Biochemist: How does a nanobody grip a surface that mixes exposed backbone, greasy side chains and positive charges? Any polar group it buries needs a partner to replace the water it loses. The target is an SCP2 sterol-binding domain-containing protein from Nocardia.

Target sequence: MTRTLVLHAIFAEMPLRLLGDRVSGVESVVCWRIGQPQQVWTVTVAGAACTVHEGNSTVRPTVTLELETVPFLRMIAGQVGGMALMTTGRLRIKGSLTAARKIEDWFARD

Starting nanobody: QVQLQESGGGLVQPGGSLRLSCAASGTIFDESVLGWYRQAPGKERELVASIDGDGRTYYAESVEGRFTISRDNVKNTLYLQMNSLKPEDTAMYYCRDQYSGSWGQGTQVTVSS

Structural biologist: All the structures and outcomes here are computational predictions, and none has been measured experimentally. Numbering runs sequentially along each chain, with no antibody scheme, and mutations are always in the nanobody. At the start, its CDR1 meets the target's Arg60 loop, CDR2 lies against the helices carrying Met83 and Leu97, and CDR3 pairs with the strand around Ile93.

Biochemist: What happens in CDR2 with aspartate 52 to methionine, glycine 53 to leucine and tyrosine 58 to phenylalanine?

Structural biologist: That design is expected to be a much weaker binder, with no reliable pose. Originally, Asp52 hydrogen-bonds to the backbone of target Leu97, and Tyr58 rests on target Met83. Methionine cannot replace that polar bond, though any of the mutations could be responsible.

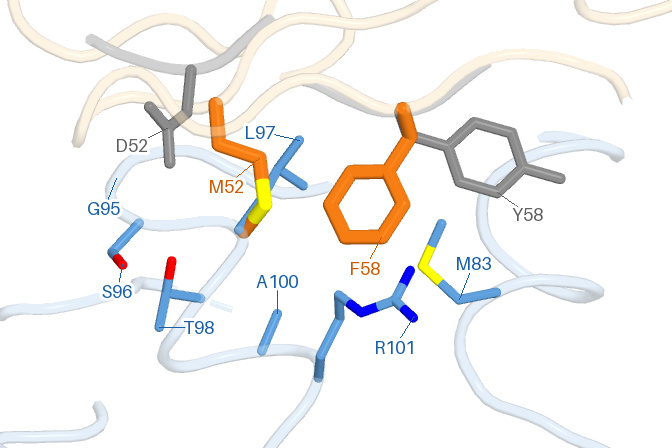
Aspartate 52 to methionine and tyrosine 58 to phenylalanine, laid onto the earlier pose near target Met83 and Leu97, with old side chains gray, new ones orange and target residues blue. These views use one predicted model apiece and draw its polar contacts as dashes; the description keeps to bonds found in a majority of the models.

Biochemist: And aspartate 30 to tryptophan, valine 33 to glutamine, isoleucine 51 to tyrosine and tyrosine 99 to serine?

Structural biologist: It underperforms badly in silico, and its placement is uncertain. The mutations remove Asp30's salt bridge to target Arg60, make the Val33 contact with target Ile93 polar, and strip away the ring covering target Thr64, Arg92 and Lys94. Their effects cannot be separated.

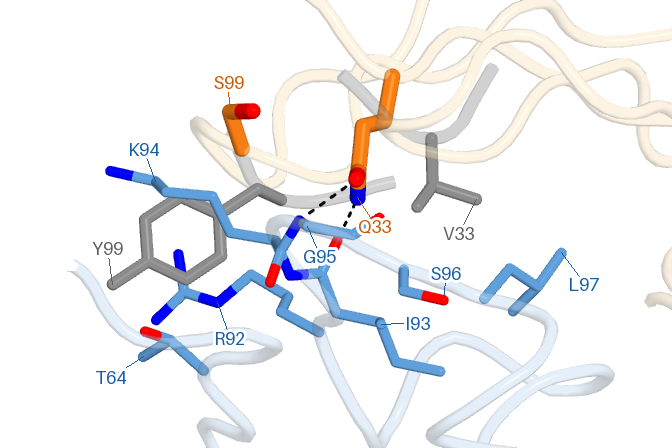
Tyrosine 99 to serine and valine 33 to glutamine, with target Thr64, Arg92, Ile93 and Lys94.

Biochemist: What about valine 33 to threonine, serine 50 to aspartate and arginine 56 to glutamine?

Structural biologist: The set is predicted to be strongly deleterious, leaving no dependable complex. Val33 sits against target Ile93 and Leu97, and Ser50 grazes target Met86 and Leu97. A hydroxyl and a charge may suit this oily patch poorly, although Arg56's hydrogen bond to target Thr98 is also at stake.

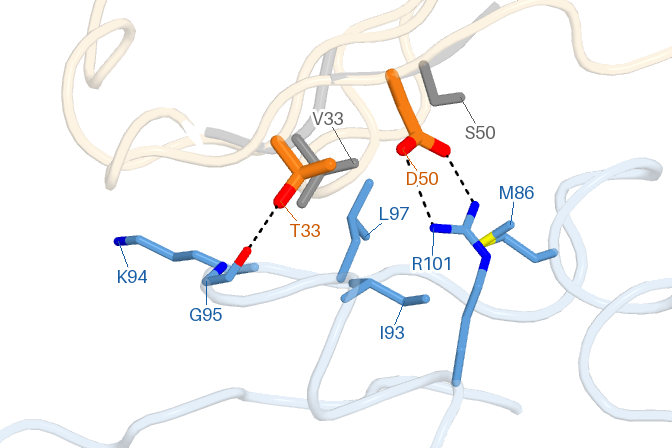
Valine 33 to threonine and serine 50 to aspartate, with target Met86, Ile93 and Leu97.

Biochemist: Suppose the only mutation is tyrosine 58 to histidine?

Structural biologist: The nanobody is far less likely to bind, by the model, which finds no convincing pose. A smaller, more polar ring might cover target Met83 less well, at least among these neighbors.

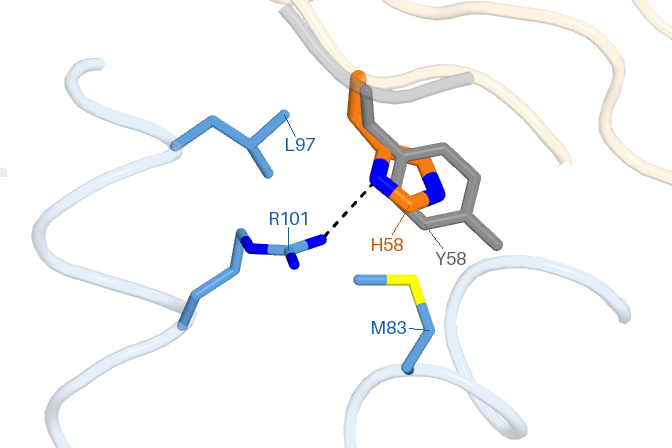
Tyrosine 58 to histidine, with target Met83, Leu97 and Arg101.

Biochemist: How about aspartate 52 to asparagine, glutamine 98 to leucine and serine 100 to glycine?

Structural biologist: A much weaker binder is expected, with no trustworthy placement. Gln98 bonds to target Ile93 through its backbone, which leucine could also do. Losing Asp52's charge or loosening CDR3 with glycine are possible causes.

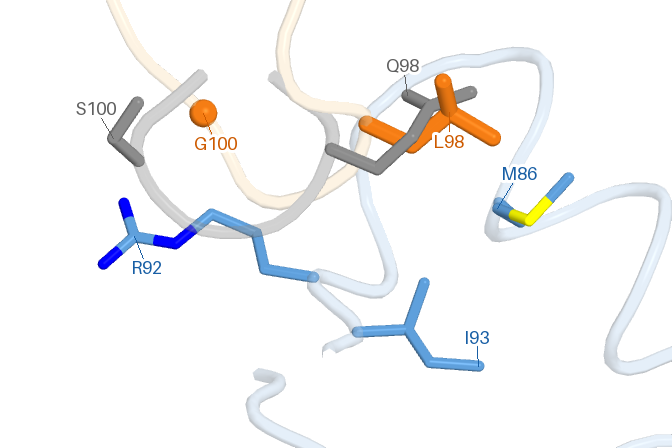
Glutamine 98 to leucine and serine 100 to glycine, laid onto the earlier pose beside target Met86, Arg92 and Ile93.

Biochemist: And arginine 56 to serine, tyrosine 58 to histidine and tyrosine 99 to tryptophan?

Structural biologist: This outperforms the start in silico and becomes the working design. Ser56 keeps the hydrogen bond to target Thr98, and His58 still lies on target Met83. Trp99 gives up tyrosine's hydrogen bonds to target Glu66 and Arg92, but packs against both, reaches target Arg33 and keeps the backbone pairing with target Ile93. Gln98 now leans on that isoleucine too. The broader ring plausibly helps, but nothing isolates it. Since His58 alone is predicted to be deleterious, its effect evidently depends on context.

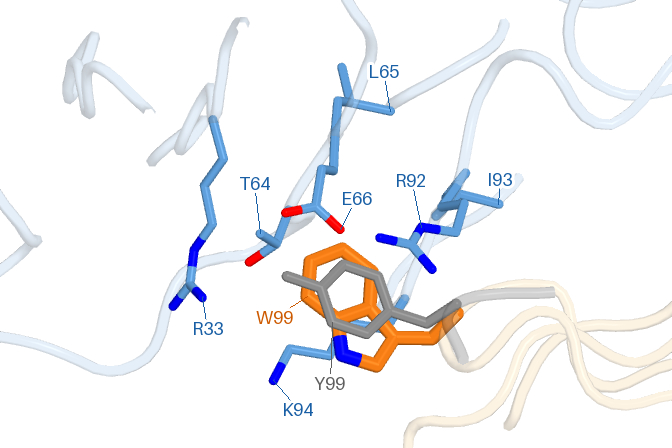
Tyrosine 99 to tryptophan, with target Arg33, Thr64, Glu66, Arg92, Ile93 and Lys94.

Biochemist: From there, what of valine 33 to methionine, serine 50 to threonine, aspartate 52 to leucine and arginine 96 to lysine?

Structural biologist: It falls far below the working design in silico and has no settled pose. Leucine cannot make Asp52's bond to the backbone of target Leu97, and methionine may crowd target Ile93 and Lys94. Neither is singled out.

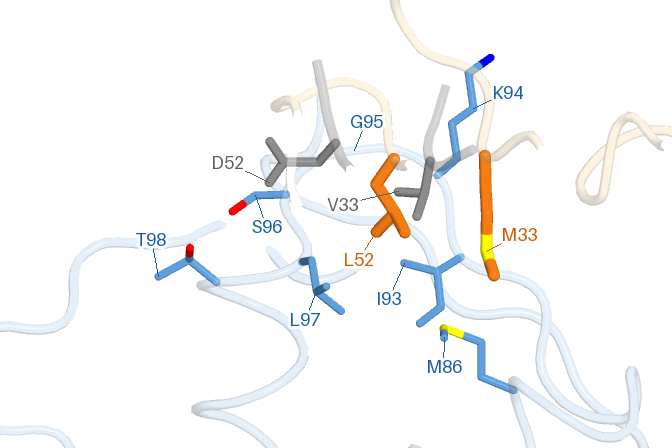
Aspartate 52 to leucine and valine 33 to methionine, with target Ile93, Lys94 and Leu97.

Biochemist: What does aspartate 52 to valine do by itself?

Structural biologist: It is predicted to be highly deleterious, and the model cannot place the nanobody reliably. The carboxylate probably accepts a hydrogen bond from the backbone NH of target Leu97, at the start of a helix. Valine would leave that group without a partner.

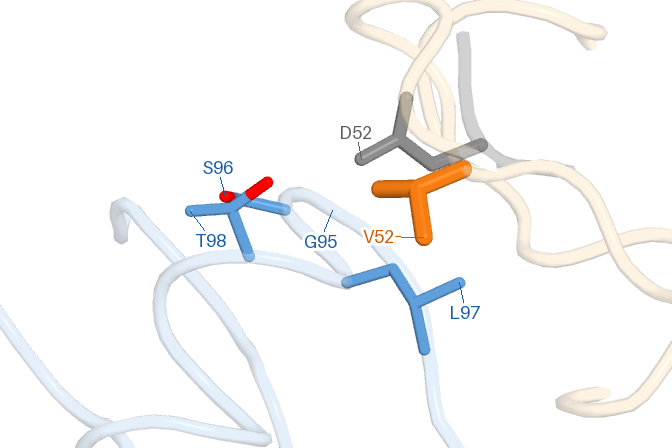
Aspartate 52 to valine, laid onto the earlier pose near target Ser96, Leu97 and Thr98.

Biochemist: And glutamate 31 to glutamine, serine 56 to leucine and arginine 96 to glutamine?

Structural biologist: Binding becomes far less likely, by the model, and the pose is unresolved. Glutamine cannot form Glu31's salt bridge with target Arg60, and leucine lacks the hydroxyl that Ser56 offers target Thr98. Either could matter, as could Arg96, despite its marginal contact.

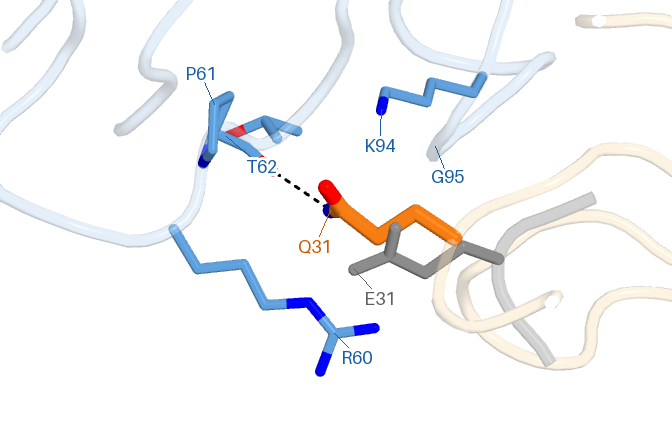
Glutamate 31 to glutamine, with target Arg60, Lys94 and Gly95.

Biochemist: In CDR3, what about tryptophan 99 to arginine alone?

Structural biologist: That is expected to be a far weaker binder, without a credible pose. Trp99 lies among target Arg33, Arg92 and Lys94. Arginine sacrifices the broad ring and brings positive charge to an already positive patch, which target Glu66 apparently cannot offset.

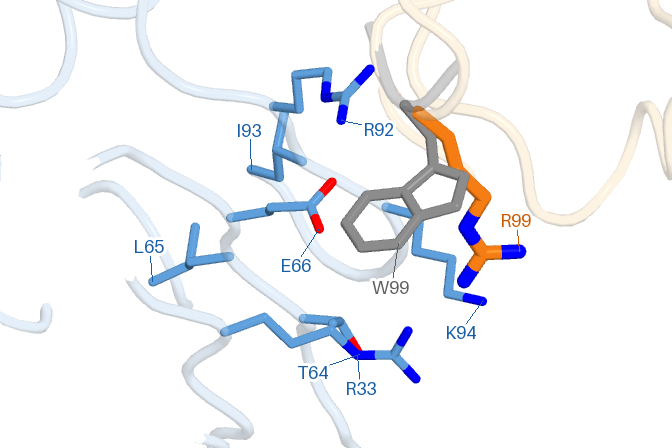
Tryptophan 99 to arginine, laid onto the earlier pose among target Arg33, Glu66, Arg92 and Lys94.

Biochemist: Take aspartate 52 to tyrosine, histidine 58 to lysine, arginine 96 to threonine and tryptophan 99 to methionine. How does that fare?

Structural biologist: It underperforms severely in silico, with no clear docking position. It removes the carboxylate beside target Leu97 and the rings on target Met83 and the Ile93 strand, so the blame cannot be assigned.

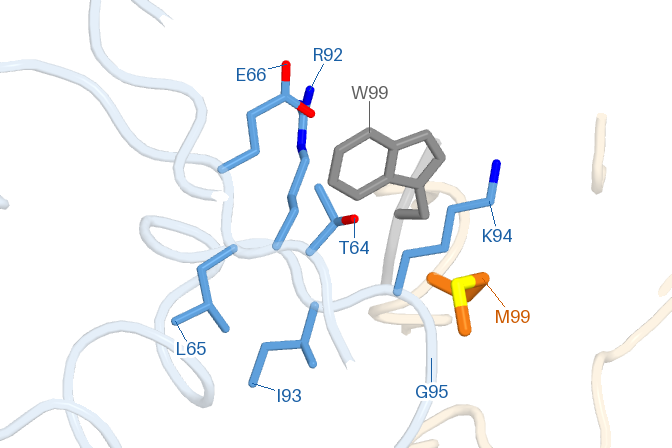
Tryptophan 99 to methionine, with target Thr64, Glu66, Arg92 and Lys94.

Biochemist: And glutamate 31 to leucine, valine 33 to tyrosine and threonine 57 to aspartate?

Structural biologist: Together they are predicted to be very deleterious, and no firm pose emerges. Leucine cannot pair with the charge of target Arg60, while tyrosine may be too bulky for valine's place against target Ile93 and Lys94.

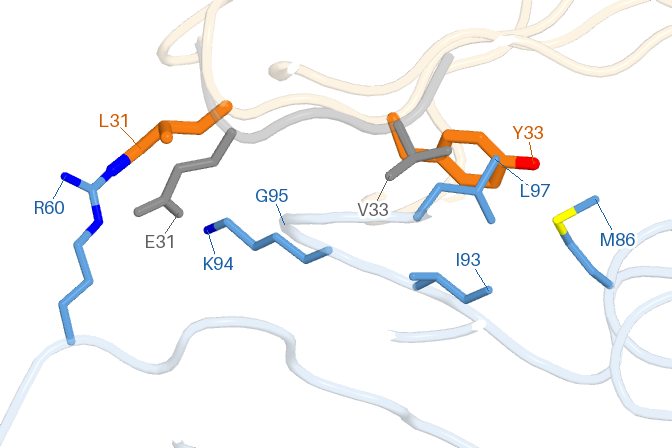
Valine 33 to tyrosine and glutamate 31 to leucine, with target Arg60, Ile93 and Lys94.

Biochemist: What about serine 50 to leucine, in CDR2?

Structural biologist: It is expected to be a stronger binder, and becomes the working design. Serine only skims target Met86 and Leu97, whereas leucine packs against Leu97. That added nonpolar contact seems to outweigh losing Tyr37's hydrogen bond to the backbone of target Met86 and Gln98's packing on the same residue.

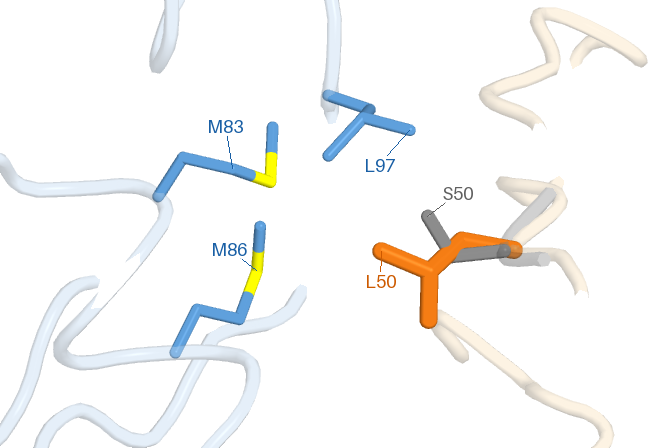
Serine 50 to leucine, with target Met83, Met86 and Leu97.

Biochemist: Then valine 33 to isoleucine, histidine 58 to tyrosine and tryptophan 99 to isoleucine?

Structural biologist: This design is much less likely to bind, by the model. Ile33 adds target Gly95 and Leu97, Tyr58 reaches target Arg101, and Glu31 gains a salt bridge to target Lys94. But Ile99 touches only that lysine, Gln98 loses its backbone bond to target Ile93, and Ser56 lets go of target Thr98. The gains apparently cannot repay those losses.

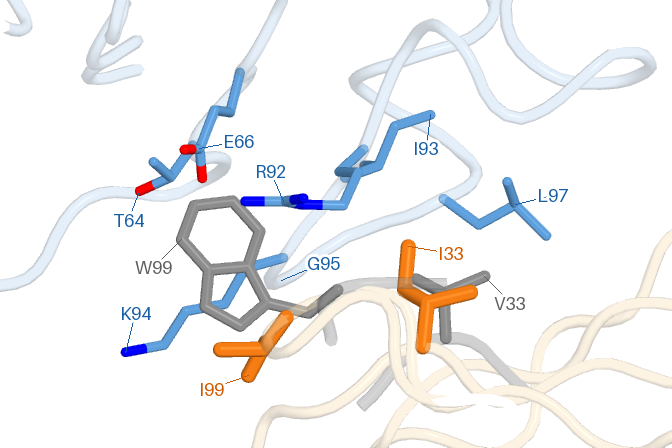
Tryptophan 99 to isoleucine and valine 33 to isoleucine, with target Arg92, Ile93, Lys94 and Leu97.

Biochemist: What does threonine 57 to alanine do?

Structural biologist: It is predicted to be neutral, so the working design stays. Thr57 lies at the fringe of target Leu97 and Arg101. Ala57 makes a backbone hydrogen bond to that arginine, with no evident benefit.

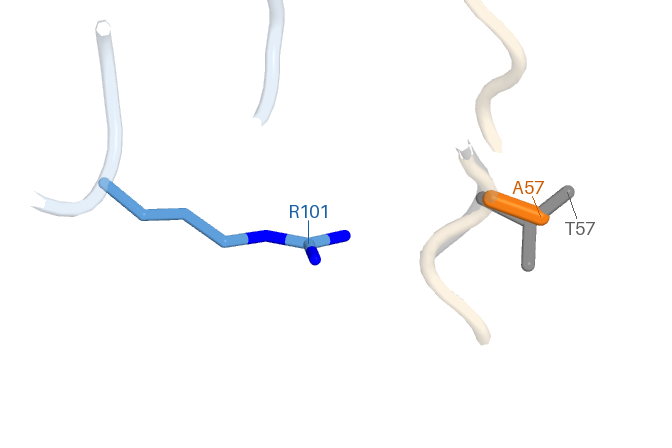
Threonine 57 to alanine, with target Arg101.

Biochemist: And threonine 57 to tryptophan?

Structural biologist: It performs about the same in silico and is not kept. The same backbone bond to target Arg101 appears. With small and large residues behaving alike, this side chain probably contributes little.

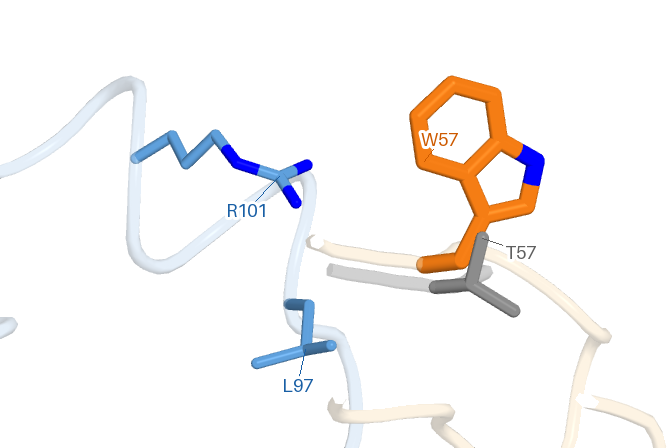
Threonine 57 to tryptophan, with target Leu97 and Arg101.

Biochemist: What about serine 32 to alanine, leucine 50 to valine, threonine 57 to alanine and glutamine 98 to phenylalanine?

Structural biologist: The combination is predicted to be beneficial and is carried forward. Phe98 keeps glutamine's backbone bond and packing with target Ile93 while adding target Met86, and Val50 still meets target Leu97. His58 gains a hydrogen bond to target Arg101, and Tyr37 gains one to the backbone of target Thr87. Ala32 has no steady contact, and Ala57 alone is neutral in silico. Phenylalanine's fit to the oily patch is a plausible explanation, but it is not isolated.

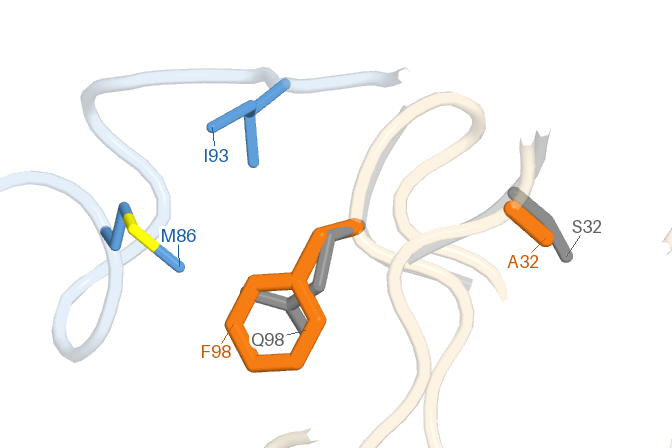
Glutamine 98 to phenylalanine and serine 32 to alanine, with target Met86 and Ile93.

Biochemist: Which design is best overall?

Structural biologist: That one. It is expected to be a far stronger binder than the start, with a confidently modelled interface. It carries Ala32, Val50, Ser56, Ala57, His58, Phe98 and Trp99.

Final nanobody: QVQLQESGGGLVQPGGSLRLSCAASGTIFDEAVLGWYRQAPGKERELVAVIDGDGSAHYAESVEGRFTISRDNVKNTLYLQMNSLKPEDTAMYYCRDFWSGSWGQGTQVTVSS

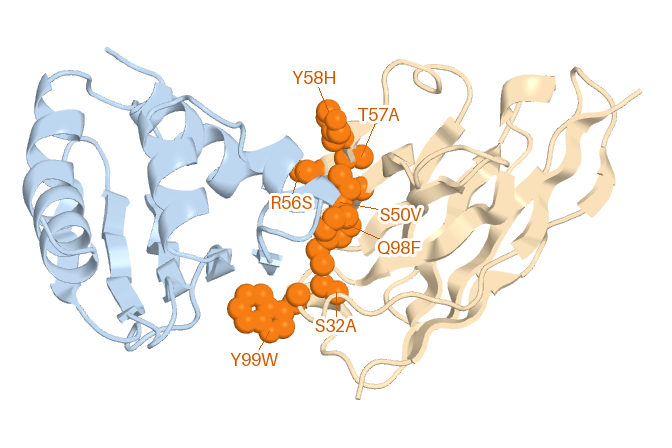
The final complex, with the target pale blue, the nanobody pale orange and side chains that differ from the start as orange spheres.

Biochemist: So what does this target want from a binder?

Structural biologist: The predictions favor a broad aromatic residue at nanobody position 99, over the target's strands, with the CDR3 backbone paired to target Ile93. They favor aspartate at 52 for the backbone of target Leu97, and nonpolar side chains at 33, 50 and 98 against the target's Met86, Ile93 and Leu97.

Less directly, they support acids at 30 and 31 facing target Arg60, a hydrogen-bonding group at 56 for target Thr98, and a ring at 58 on target Met83, its identity depending on context. Framework Tyr37 and Leu47 rest on target Thr87, though neither is varied, and position 57 is tolerant.

They disfavor arginine at 99 and valine at 52. Every other design that drops the aromatic ring at 99, or replaces Asp52 or Val33, also underperforms in silico, though always alongside other mutations.